Designing a minibinder against a Caldisericum exile methyltransferase

A phenylalanine set between two lysines on a strand marks this site on a methyltransferase from Caldisericum exile. The binder, a helical protein of 87 residues, faces the site with its third and fourth helices. All structures and outcomes here are a model's predictions, and none has been checked by experiment.

Target sequence: MRIVSGKFKGMEIISPPRNLELRPTSDRVREAIFDVIRFDITDKVFLDLFAGSGAVGIEAVSEGAKFVYFVENNKKAVDVIKKNIAKFGIREQCKILVRDVFKFLSDPQLEREVDFIFLDPPYKTHFASETLETLKNSSIVKKGSIIIAEHSEEEFLSEAYVGKVLLSKFKEKRYGKIVVSYFIRA

Starting binder: GRHEAARRLIESGLDTEEEFRQALEELEKIIKRLKRDGYYRRIVRLIERHFAEIEKNPGDPEARKDLRNLLYLAVVLDMMMEAEERQ

Every change is made in the binder. Each design is built from, and compared with, the current lead, which at first is the starting binder.

1. What does Y72L, in helix 4, do? Result: The design is predicted to bind worse and is set aside. The tyrosine only grazes target A160, L166 and S168, but the smaller leucine makes no lasting contact at all, and binder I43 loses its hold on target A186. Even a lightly touching ring may help seat the helix.

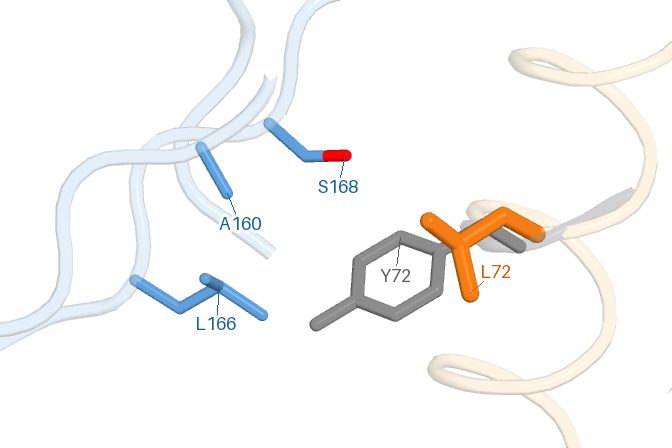
Y72L beside target A160, L166 and S168, with the old side chain in gray, the new one in orange and target residues in blue. Here and below, any dashes link polar atoms that lie close in one sampled model; the text counts only contacts that most of the models share.

2. How does I43Y/L46F/E62Y/N69Y fare? Result: It ranks lower, so the lead stands. Y43 keeps the isoleucine's contacts and adds backbone hydrogen bonds to target G144 and R185. F46 trades target F39 and F170 for D40 and I184, Y62 leaves target E172, and Y69 spreads over target E159 and K169 to K171. Meanwhile binder R42 loses its salt bridge to target D40 and its hydrogen bond to G144. The new rings may crowd out existing interactions, though none can be blamed individually.

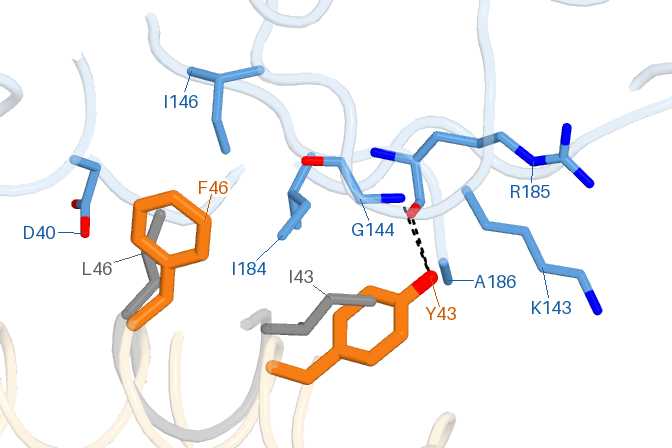
I43Y and L46F with target D40, K143, G144, I146, I184, R185 and A186.

3. What happens with L70V, in helix 4? Result: Computed binding drops sharply, and the change is discarded. The leucine rests against target F170, whereas with valine the model cannot place the binder reliably. Valine is shorter and less comfortable in a helix, so it probably fails to reach or support that ring.

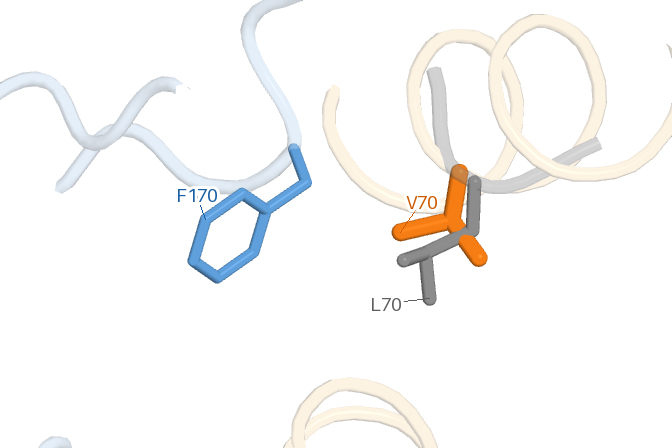
L70V next to target F170.

4. What is the effect of E62A, also in helix 4? Result: The design scores below the lead and is dropped. The glutamate lies along target E172 and K173 and hydrogen-bonds to the backbone of R174. Alanine merely brushes E172, and binder I43 slips off target A186. A long polar side chain seems to secure this end of the interface.

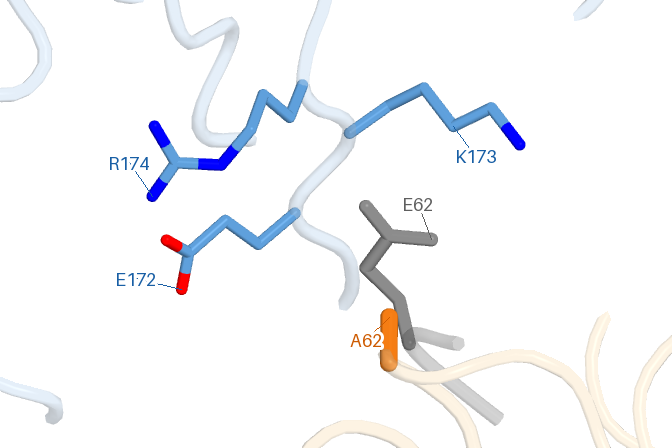
E62A with target E172, K173 and R174.

5. How does I43V/E53A/D66L/L73E compare? Result: It is predicted to bind much worse and is not kept. In the lead, I43 and L73 both touch target I184, E53 pairs with target K171, and D66 hydrogen-bonds to the backbone of target E172. The variant has no dependable placement. A charge at 73, facing nonpolar surface, is one plausible cause, but the four changes cannot be separated.

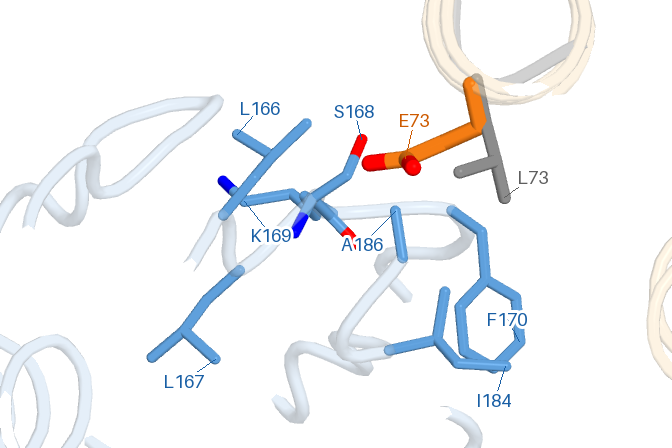
L73E, with the variant laid onto the earlier design's pose, near target L166 to F170, I184 and A186.

6. What follows from R42G, in helix 3? Result: Predicted binding is greatly reduced, leaving the lead in place. The arginine forms a salt bridge with target D40 and a hydrogen bond to the backbone of G144, although it sits near the like charge of target K44. With glycine, the model finds no convincing arrangement. Removing the side chain likely empties this spot and may loosen the helix too.

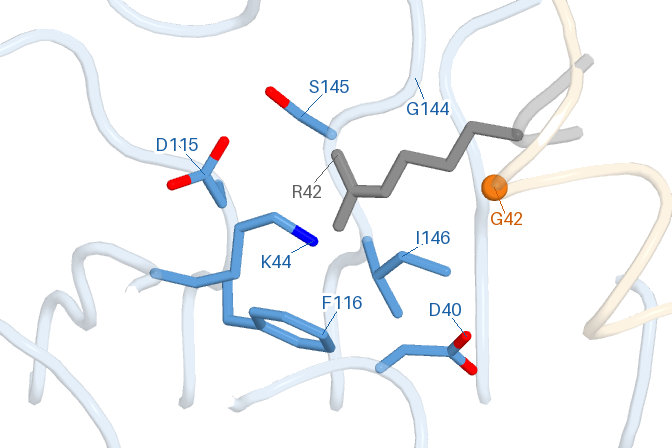
R42G among target D40, K44, F116, G144 and I146.

7. Where does R45K/Y72W/L73E/M80L rank? Result: It ranks far lower and goes no further. In the lead, R45 pairs with target D40 and L73 touches target I184, while Y72 and M80 only skim the surface. How the variant would sit is uncertain. It shares L73E with design 5, which adds to the suspicion about an acid there without proving it.

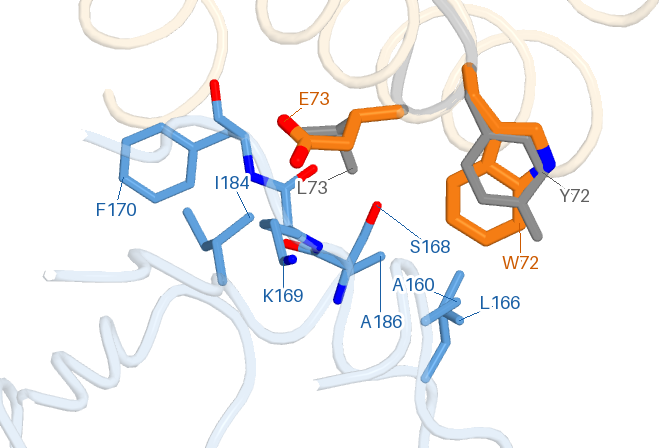
L73E and Y72W, with the variant laid onto the earlier design's pose, near target A160, L166, S168, F170 and I184.

8. What does I43D do to the helix 3 face? Result: The design scores far below the lead and is rejected. The isoleucine nestles against target G144, I184 and A186, and the aspartate version yields no trustworthy complex. Burying a carboxylate on this largely nonpolar patch would cost it its water and offer little in return.

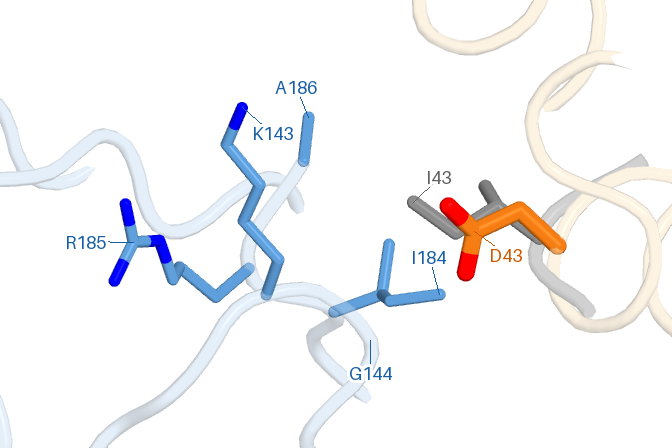
I43D with target K143, G144, I184, R185 and A186.

9. How does the interface take L73F, in helix 4? Result: Computed binding goes down steeply, so L73 stays. The leucine meets target I184, but with phenylalanine the model cannot settle on a placement. Both are hydrophobic, which suggests that shape matters here and that a rigid ring does not fit.

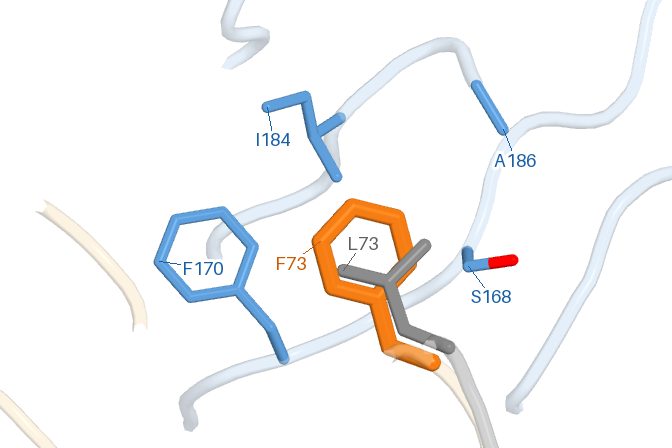
L73F near target S168, F170, I184 and A186.

10. What comes of D66N, in helix 4? Result: The design is predicted to bind much better and becomes the current lead. Like the aspartate, the asparagine lies against target K171 and hydrogen-bonds to the backbone of E172. Elsewhere, binder K65 is no longer close to the like-charged target K169. These contacts explain little of so large a gain. A neutral amide may be easier to bury beside the acidic E172 while making the same bond.

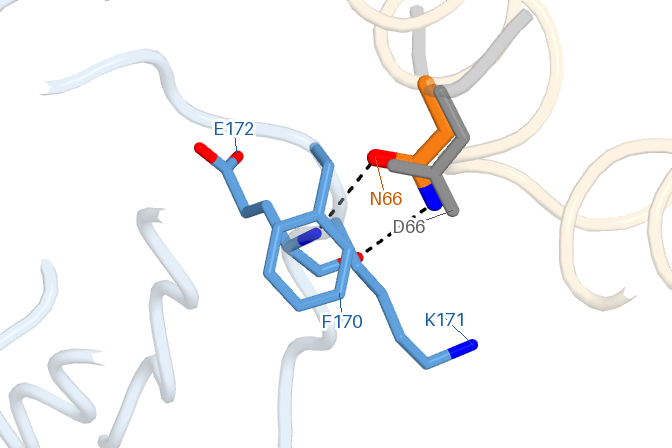
D66N with target F170, K171 and E172.

11. What happens when L70A is added? Result: It ranks far below the new lead and is discarded. Alanine loses the leucine's contact with target F170. The effects spread: binder R42 gives up its salt bridge to target D40, which R49 takes over, I43 leaves target G144, and Y39 replaces Y40 against target K143. Together with L70V, this suggests that position 70 needs leucine's reach to hold the binder in register.

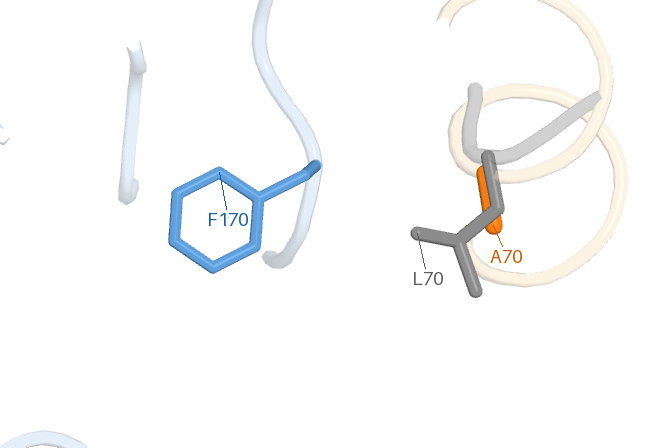
L70A next to target F170.

12. How does E62Y fare by itself? Result: Predicted binding is strongly reduced, and E62 is retained. In the current lead, the glutamate has a salt bridge to target K173 as well as its hydrogen bond to the backbone of R174. Tyrosine covers target E172 to R174 but makes neither bond here, and a new pairing of binder D60 with K173 evidently does not compensate. As with E62A, this basic stretch seems to prefer the acid.

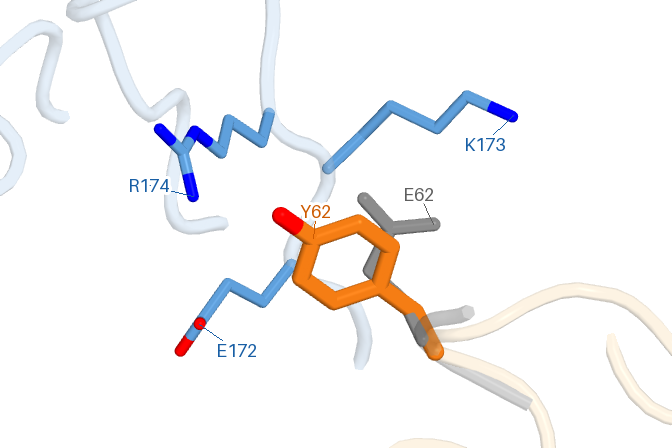
E62Y with target E172, K173 and R174.

13. What is the effect of L46N, in helix 3? Result: The design is predicted to bind far worse and is dropped. The leucine sits against target I146 and F170, while the asparagine variant cannot be positioned with confidence. A polar amide probably finds no hydrogen-bond partner among these greasy side chains.

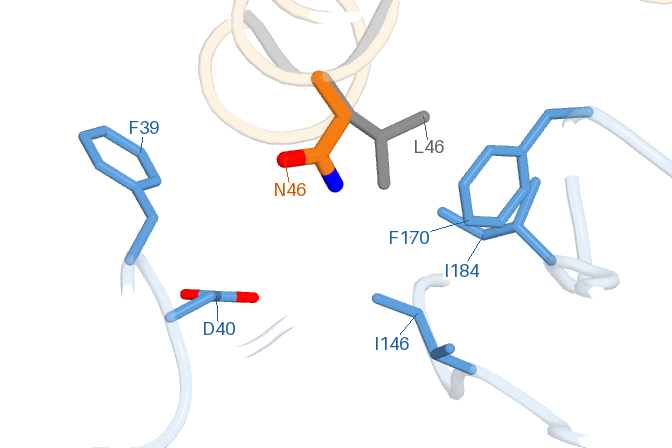
L46N, with the variant laid onto the earlier design's pose, near target F39, D40, I146, F170 and I184.

14. What does R42F bring? Result: Computed binding goes up, and this design takes the lead, carrying D66N with it. The phenylalanine gives up the arginine's salt bridge and hydrogen bond, but stays against target D40 and G144 and extends to I146 and I184. The like-charge encounter with target K44 disappears. Binder R49 now pairs with target D40, and L46 releases I146. Read alongside R42G, this suggests that the spot needs bulk, and that a ring suits it better than a positive charge.

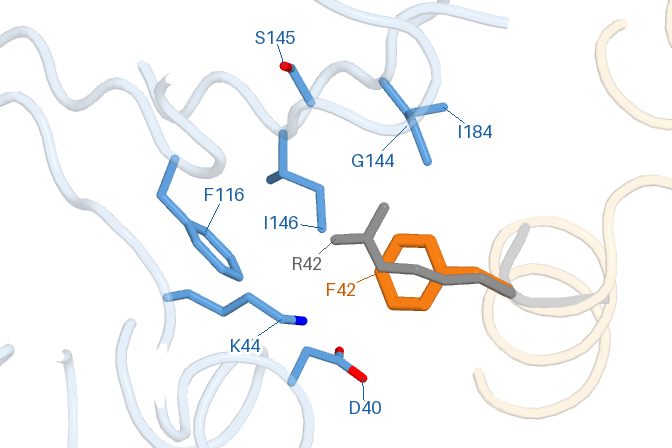
R42F among target D40, K44, F116, G144, I146 and I184.

15. How does Y40H/F42A/N66F/V76A compare? Result: It scores far below the lead and is set aside. The changes alter binder Y40's contact with target K143, remove the ring at 42, take away the amide that bonds to target E172, and shorten V76 opposite target L166. No reliable complex emerges. Undoing both earlier gains is a likely contributor, though no single change is isolated.

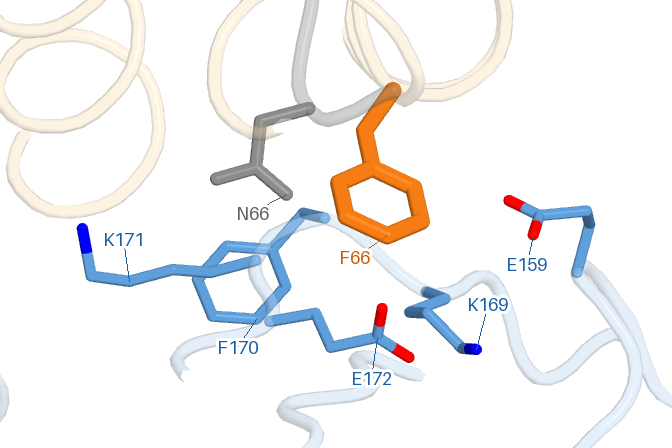
N66F with target E159 and K169 to E172.

16. What follows from H50E, in helix 3? Result: Computed binding falls a long way, so the lead keeps H50. The histidine leans on target F170 and K171. Glutamate gains a salt bridge to K171 but loses that close fit, while binder I43 and N69 lose contact with target A186 and E159, respectively. In this setting, the charge pair apparently does not repay the lost packing.

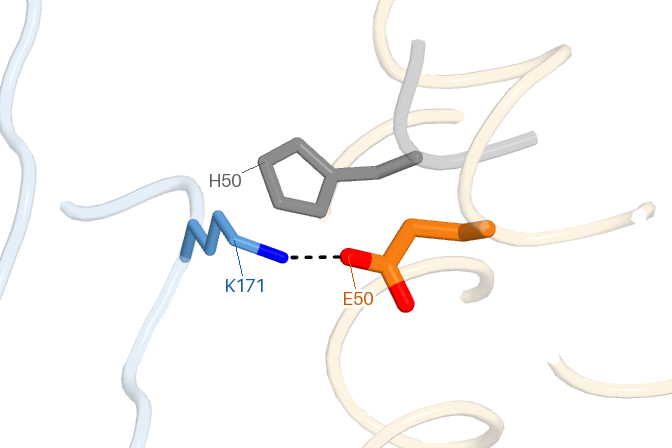
H50E beside target K171, with the old binder laid onto the new pose.

17. Where does L46V/H50E/K65S/N69Y rank? Result: It ranks higher, and all four changes pass into the current lead. V46 keeps the leucine's contacts with target F170 and I184. This time E50 both pairs with target K171 and lies against F170 and K171. S65 gives up the lysine's salt bridge to target E172, and Y69 hydrogen-bonds to E172 instead of E159 while covering E159, K169 and F170. Binder R68 gains a salt bridge to target E159, and Y40 leaves target K143. Since H50E loses alone and N69Y appears in the lower-ranked design 2, the gain probably depends on the combination.

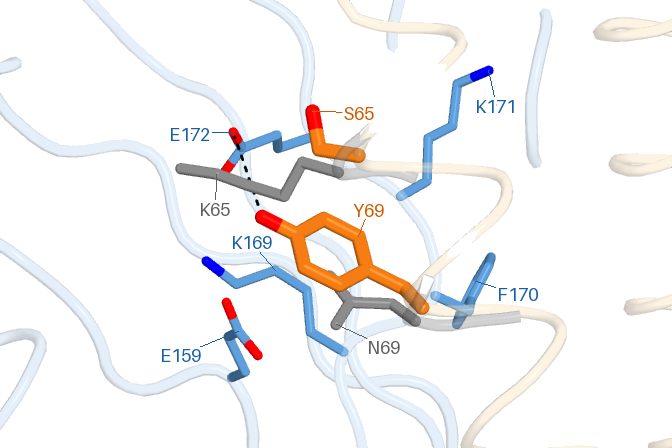
N69Y and K65S with target E159 and K169 to E172.

18. What happens with Y39W/E50D/N66S/R68A? Result: The design is predicted to bind much worse and is not adopted. In the lead, Y39 hydrogen-bonds to target K143, N66 bonds to the backbone of target E172, and E50 and R68 pair with target K171 and E159. The model cannot dock the variant convincingly. Each replacement removes or shortens a bonding group, so several links may fail together.

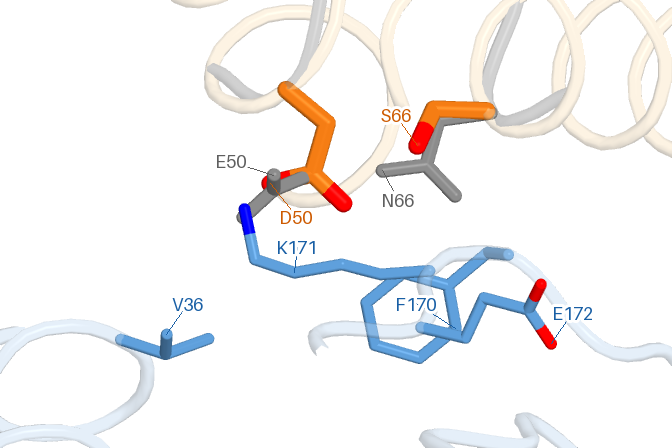
E50D and N66S, with the variant laid onto the earlier design's pose, near target V36, F170, K171 and E172.

The best design overall is design 17, which carries R42F/L46V/H50E/K65S/D66N/N69Y. It ranks far above the starting binder, and the model is confident of its interface.

Final binder: GRHEAARRLIESGLDTEEEFRQALEELEKIIKRLKRDGYYRFIVRVIEREFAEIEKNPGDPEARSNLRYLLYLAVVLDMMMEAEERQ

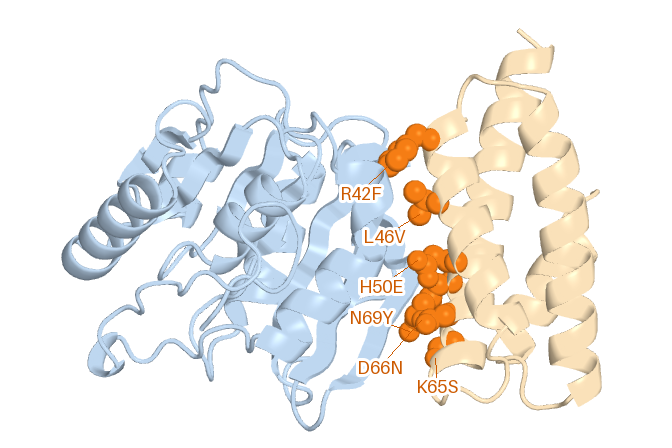
The whole final complex, with the target in pale blue, the binder in pale orange and the side chains that differ from the start as orange spheres.

What does this target want from a binder? The predictions favor a well-fitted hydrophobic core over target F170, I146 and I184. On the binder, that means phenylalanine at 42, isoleucine at 43, an aliphatic residue at 46, and leucines at 70 and 73.

Along the target strand from K169 to R174, they favor polar side chains that bond to the backbone: neutral asparagine at binder position 66 and glutamate at 62, which also pairs with target K173. Glutamate at 50 and tyrosine at 69 are favored only as part of the set that includes V46 and S65. At the rim of the final model, binder R49 and R68 pair with target D40 and E159, and Y39 bonds to target K143.

The predictions argue against an acid at binder position 43, a polar amide at 46, glycine at 42, a smaller residue at 70 or 72, a ring at 73, and alanine or tyrosine at 62. They also warn against accepting a new salt bridge at the price of close packing around target F170.